# Nanobody edits against a bacterial shikimate kinase

Target, bacterial shikimate kinase: MLAVGTPTGRRRGVWISLIGFMGSGKSTVASLLGERALLPVVDLDREIVRREGAGIGELFRSRGETGFRAAELAALNALAPDADLVVACGGGLVTTPAAVARLRASGCVIWLDAPWETLQTRLAAAAAAGDDRPLLAAGDWEAARALDGARRPLYARAADFRVRTDQTAPEVTARRALTRHVAWQRQRAAVGT

Starting nanobody, numbered sequentially along the chain: QVQLQESGGGLVQAGGSLRLSCAASGNTLSDYIVGWYRQAPGKERELVAGIHSDGVTFYADSVKGRFTISRDNAKNTVYLQMNSLKPEDTAVYYCAVRPSFDPYSFGGYDYWGQGTQVTVSS

All structures and changes in binding described here are computed predictions, not measurements.

## The CDR3 loop and position 52

The first variant is Ser100→Glu/Phe106→Gly, both in CDR3. Ser100 only grazes the target's Phe60 and Glu65, while Phe106 rests on its Leu136. What does the pair do to the interaction?

Result: It tightens the predicted interaction, and the variant becomes the incumbent, the best design so far and the base for further edits. Glu100 lies against the target's Phe60, though near the like-charged Glu65. Gly106 just brushes its Pro134, and the binder's Asp110 leaves Arg61. A longer reach at 100 or a more flexible loop could help, but neither edit can be credited alone.

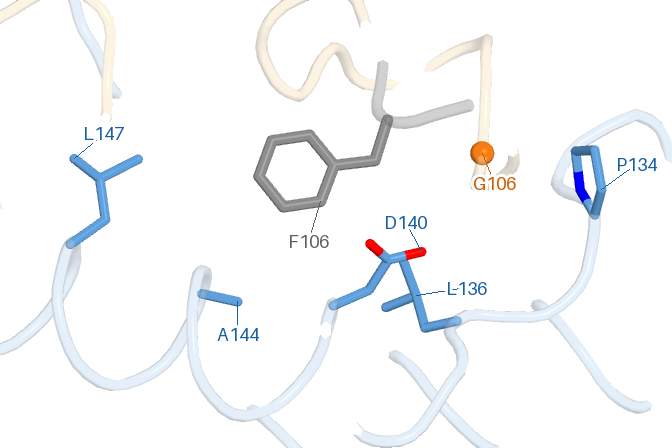
Phe106→Gly near the target's Pro134 and Leu136, with the old side chain gray, the new one orange and target residues blue. Dashes in these pictures mark polar contacts in a single prediction; the description keeps to bonds found in a majority of the models.

His52 in CDR2 hydrogen-bonds to the backbone of the target's Ala143 and touches Ala143 and Leu147. Asp102 in CDR3 meets its Ile56 and Phe60. Which way does binding move with His52→Phe/Asp102→His?

Result: Sharply downward in the prediction, with no reliable bound arrangement. Phenylalanine cannot make histidine's hydrogen bond, and position 102 gains bulk, so either edit could be responsible.

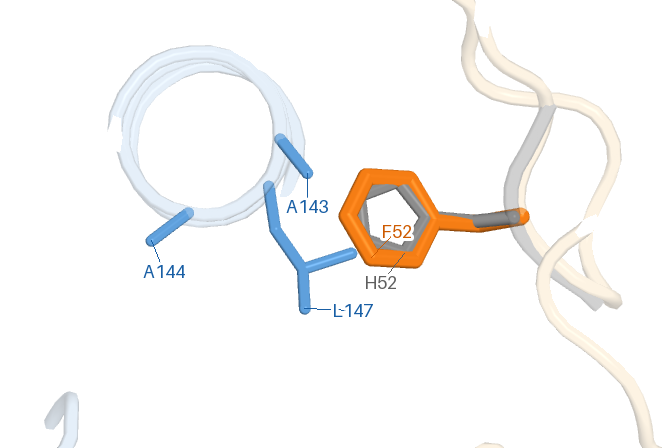
His52→Phe, overlaid on the incumbent's pose, with the target's Ala143, Ala144 and Leu147.

Pro103 in CDR3 makes a backbone hydrogen bond to the target's Arg133. Is Pro103→Glu good or bad for binding?

Result: Good, by prediction, and the edit is kept. Glu103 gives up that bond but contacts the target's Met22 and forms a salt bridge with its Lys26. The binder's Glu100 also settles against Glu65. Pairing an acid with the lysine probably explains the gain.

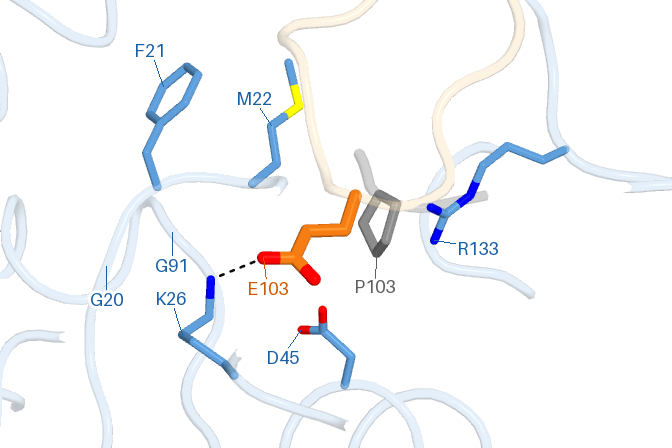
Pro103→Glu among the target's Met22, Lys26, Asp45 and Arg133.

## Around the target's Arg61 and Glu65

Tyr32 in CDR1 lies against the target's Arg61 and Gly64 and hydrogen-bonds to the Arg61 backbone. If built, would Tyr32→His beat the incumbent?

Result: Probably not; it is predicted to fall far short, and its placement on the target is uncertain. The shorter histidine may be unable to supply both tyrosine's broad ring contact and its distant hydrogen bond.

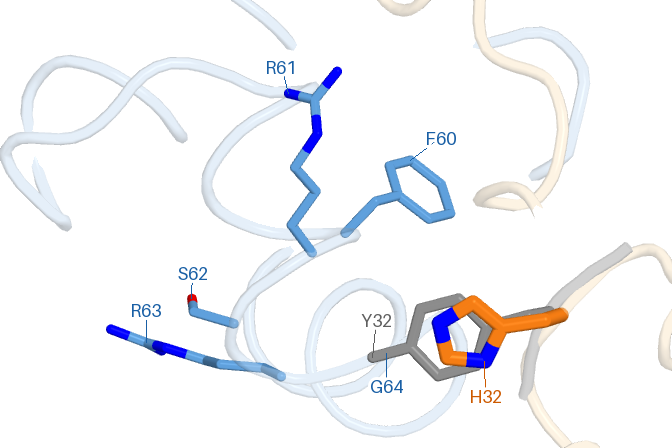
Tyr32→His beside the target's Phe60, Arg61 and Gly64.

Ser53 in CDR2 touches the target's Glu65 and hydrogen-bonds to it. How does Ser53→Asn affect the interaction?

Result: It greatly loosens the modelled interaction, and no dependable pose emerges. Asparagine can also donate a hydrogen bond, so the trouble may be its greater size or different geometry.

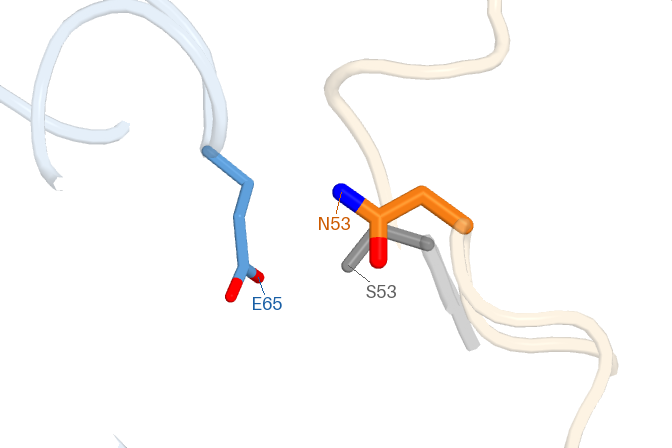
Ser53→Asn, overlaid on the incumbent's pose, with the target's Glu65.

His52 still holds the target's Ala143 and Leu147, and Tyr104 in CDR3 covers its Asp45 and Ile56. In which direction does His52→Phe/Tyr104→Arg shift binding?

Result: Steeply downward, as computed, without a trustworthy complex. Arginine could in principle pair with the target's Asp45, but it removes an aromatic ring. Because Phe52 comes along, the effect of Arg104 remains unknown.

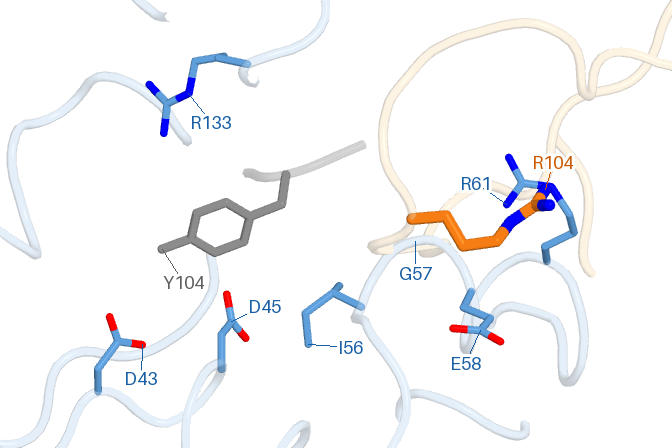
Tyr104→Arg, overlaid on the incumbent's pose, near the target's Asp43, Asp45 and Ile56.

The binder's Glu100 sits against the target's Phe60 and Glu65, acid beside acid. Is Glu100→Trp good or bad for binding?

Result: Very bad in the prediction, which finds no convincing way to dock the variant. The edit removes the like-charge pairing, but a site that accepts serine and glutamate may lack room for a rigid double ring.

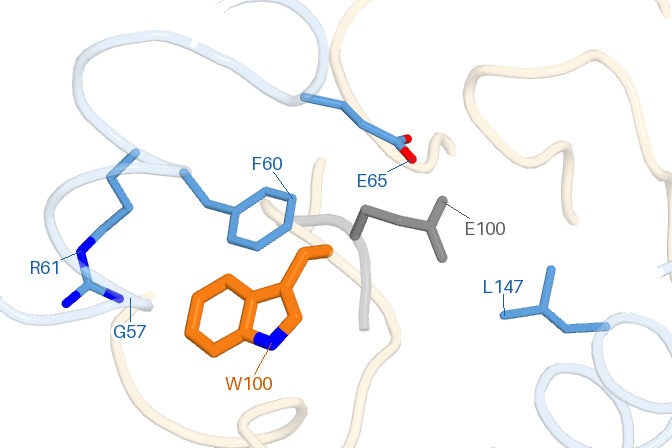
Glu100→Trp among the target's Phe60, Arg61 and Glu65.

Asp54 in CDR2 makes only glancing contact with the target's Leu147. Would an Asp54→Glu variant outdo the incumbent?

Result: Most likely, yes; predicted binding improves, and it becomes the incumbent. Glu54 rests on the target's Leu147 and forms a salt bridge with its Arg151. One extra methylene apparently brings the charge within reach, outweighing two new like-charge approaches: Glu54 to the target's Glu65, and Glu103 to its Asp45.

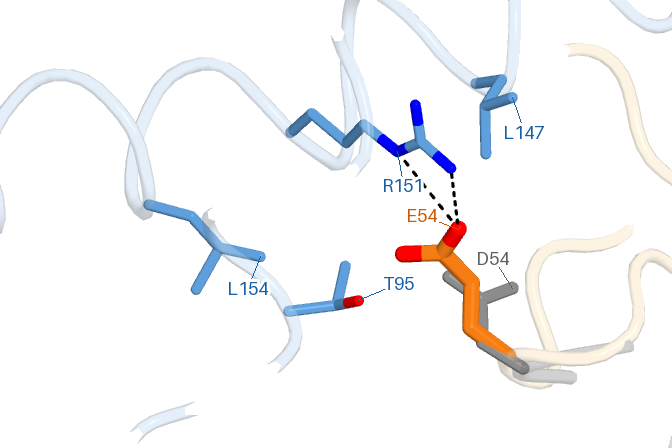
Asp54→Glu with the target's Thr95, Leu147 and Arg151.

## Along CDR3

The binder's Asp102 now leans on the target's Phe60. What does Asp102→Ser do to the interaction?

Result: It strengthens the predicted interaction and is carried forward. Ser102 keeps the Phe60 contact, Glu103 gains a backbone hydrogen bond to the target's Arg133, and Tyr104 gains a hydrogen bond to its Asp43. A small neutral residue may let the loop settle better near the target's acidic side chains.

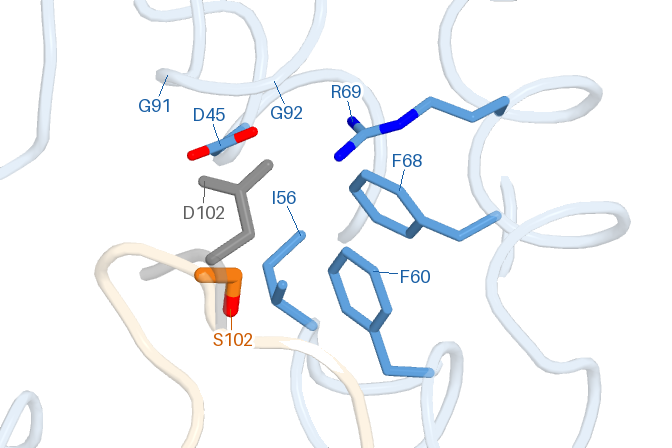
Asp102→Ser near the target's Asp45, Ile56 and Phe60.

The binder's Pro99 nestles against the target's Phe60 and Arg61. Does binding go up or down with Pro99→Glu?

Result: Down, by a large predicted margin. Glu99 forms a salt bridge with Arg61 but loses proline's packing. The binder's Asp110 loses its own contact and salt bridge with that arginine, and Phe101 leaves the target's Leu135. The new charge pair seems to displace an existing one, and the loop may also miss proline's rigidity.

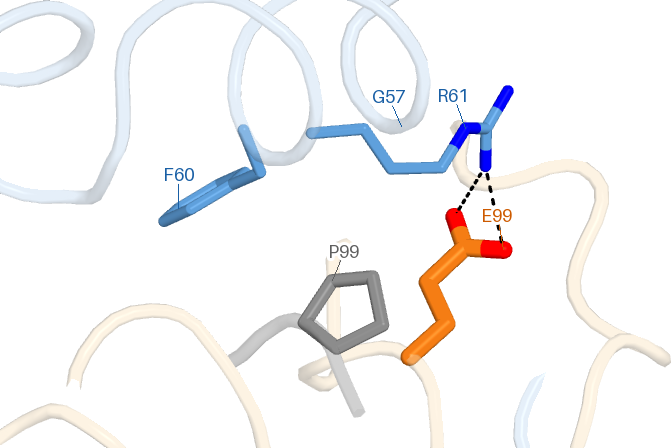
Pro99→Glu beside the target's Gly57, Phe60 and Arg61.

The binder's Gly107 skims the target's Pro134 and Leu136, and Tyr109 lies on its Ala137. Is Gly107→Phe/Tyr109→Lys good or bad for binding?

Result: Decidedly bad, as modelled. Phe107 gains contacts with the target's Pro134, Leu135 and Asp140, but Lys109 leaves Ala137 and scarcely reaches Arg61. The binder also loses the Val56 contact with Leu147, the Glu103 bond to Arg133 and the Asp110 packing on Arg61. These scattered losses suggest a shifted fit, which either edit could cause.

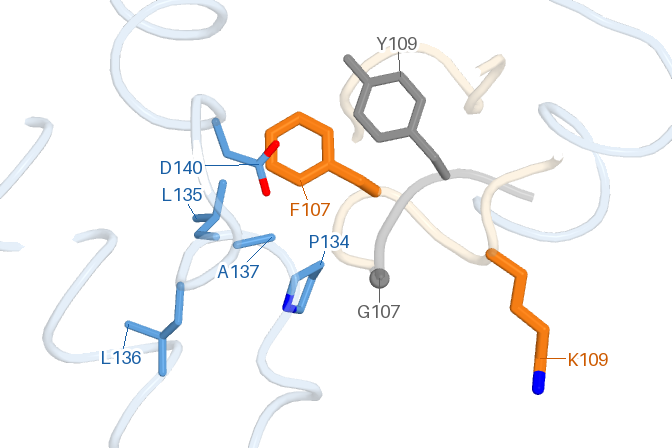
Gly107→Phe/Tyr109→Lys along the target's Pro134 to Ala137 and Asp140.

The binder's Phe101 touches the target's Met22, Leu135, Asp140, Ala143 and Ala144. Would Phe101→Met bind better than the incumbent?

Result: Probably not; they are predicted to be about even, so Phe101 stays. Methionine keeps all those contacts except Met22, suggesting that a sizeable hydrophobic side chain suffices here.

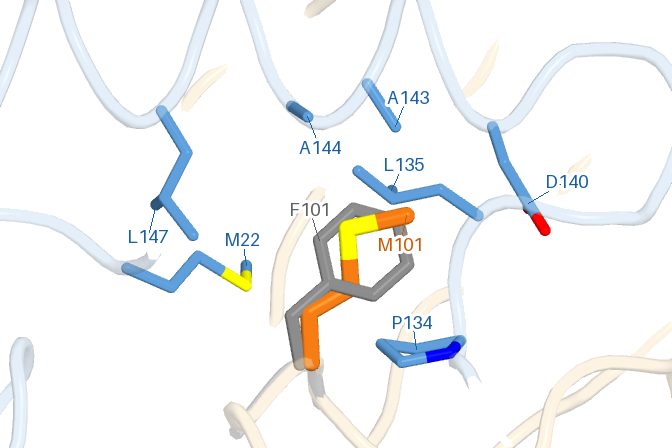
Phe101→Met among the target's Met22, Leu135, Asp140, Ala143 and Ala144.

The incumbent's Pro99 remains against the target's Phe60 and Arg61. What effect does Pro99→Asp have on the interaction?

Result: It weakens the predicted interaction considerably. Asp99 touches Arg61 and forms a salt bridge with it, but leaves Phe60, and the binder's Asp31 loses packing on the target's Thr66. Both acids gain a charge pair yet fare badly, which points to proline's shape and Phe60 contact as more valuable.

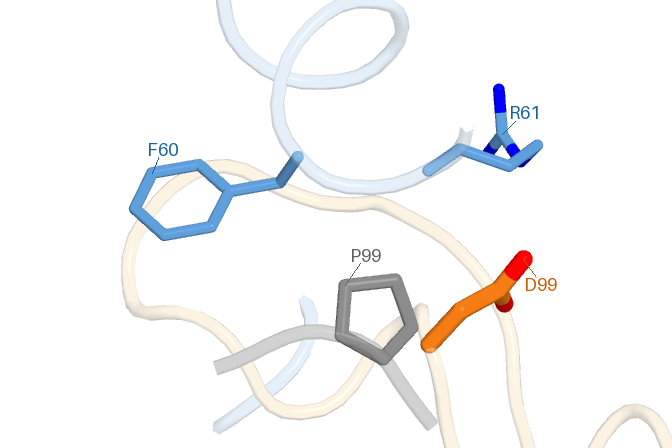
Pro99→Asp with the target's Phe60 and Arg61.

## Along CDR2

The binder's Thr57 has only a faint contact with the target's Ala146. Which way does Thr57→Arg move binding?

Result: Neither way appreciably in the prediction, and Thr57 is retained. Arg57 remains just as peripheral, which probably explains the tolerance. The binder's Phe101 loses the target's Leu135 and Glu103 loses its bond to Arg133, at no evident cost.

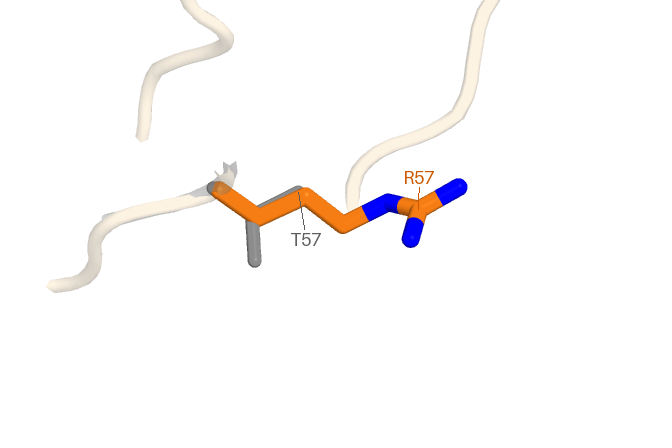
Thr57→Arg, with no target residue near enough to be drawn.

The binder's Ser53 still touches and hydrogen-bonds to the target's Glu65. Is Ser53→Thr good or bad for binding?

Result: Bad, with a large predicted loss, although Thr53 keeps both interactions. Elsewhere the binder's Val56 leaves the target's Leu147, Ser102 leaves Phe60, and Asp61 approaches the like-charged Glu142, while Glu100 gains a salt bridge to Arg151. The local contacts do not explain the drop. Taken with asparagine, it suggests little room beyond serine.

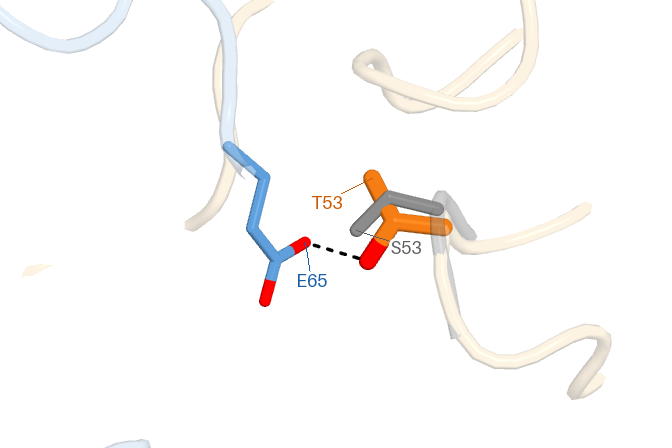
Ser53→Thr beside the target's Glu65.

The binder's His52 touches the target's Ala143 and Leu147 and bonds to the Ala143 backbone. Would His52→Phe alone beat the incumbent?

Result: Probably not; its predicted binding is far weaker. Phe52 keeps both packing contacts but loses the hydrogen bond. The binder's Glu100 gains a salt bridge to the target's Arg151, while Ser102 leaves Phe60. The missing bond is the likely cause, and this edit could account for both earlier losses involving Phe52, leaving its partner edits unresolved.

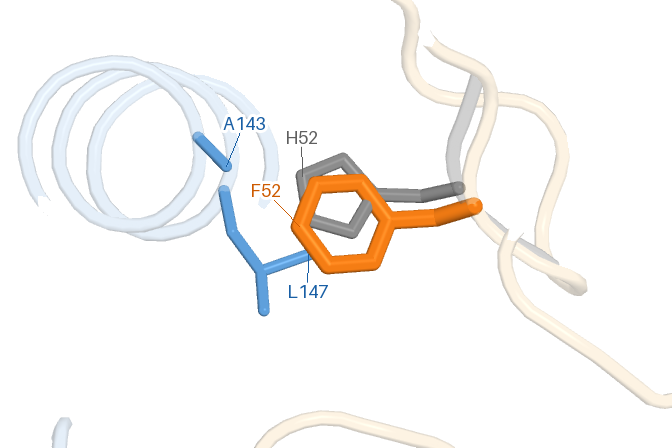
His52→Phe against the target's Ala143 and Leu147.

## What the target wants from a binder

The best design carries Asp54→Glu/Ser100→Glu/Asp102→Ser/Pro103→Glu/Phe106→Gly. It is predicted to bind far better than the starting nanobody, with a confidently modelled interface.

Final nanobody: QVQLQESGGGLVQAGGSLRLSCAASGNTLSDYIVGWYRQAPGKERELVAGIHSEGVTFYADSVKGRFTISRDNAKNTVYLQMNSLKPEDTAVYYCAVRPEFSEYSGGGYDYWGQGTQVTVSS

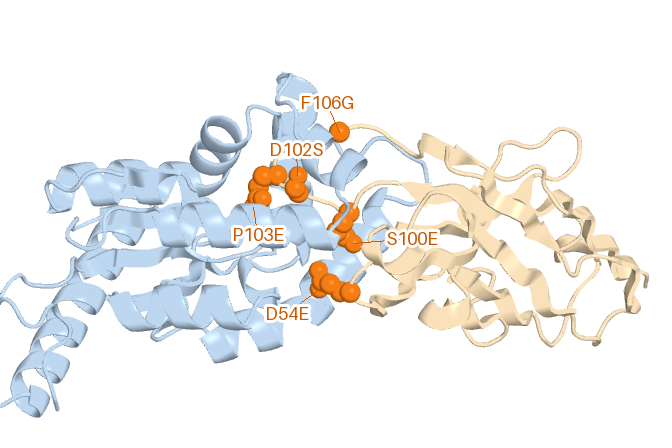
The whole final complex, with the target pale blue, the binder pale orange and side chains that differ from the start as orange spheres.

The predictions favor keeping a closely fitted core: Tyr32 and Pro99 against the target's Arg61, His52 bonded to its Ala143 backbone, and a small Ser53 bonded to its Glu65. Untested but persistent contacts include the binder's Asp31 with the target's Glu65 and Thr66, and Arg98 with its Asp140.

Around that core, they favor glutamates at binder positions 54 and 103, reaching the target's Arg151 and Lys26, and a small neutral serine at 102. Position 101 accepts hydrophobic phenylalanine or methionine, and peripheral position 57 tolerates arginine. Glu100 and Gly106 are supported only as a pair.

The predictions argue against extra bulk at 53, tryptophan at 100, histidine at 32 and a ring without hydrogen-bonding ability at 52. They also disfavor acids at 99, where a new salt bridge does not appear to repay the loss of proline's fit.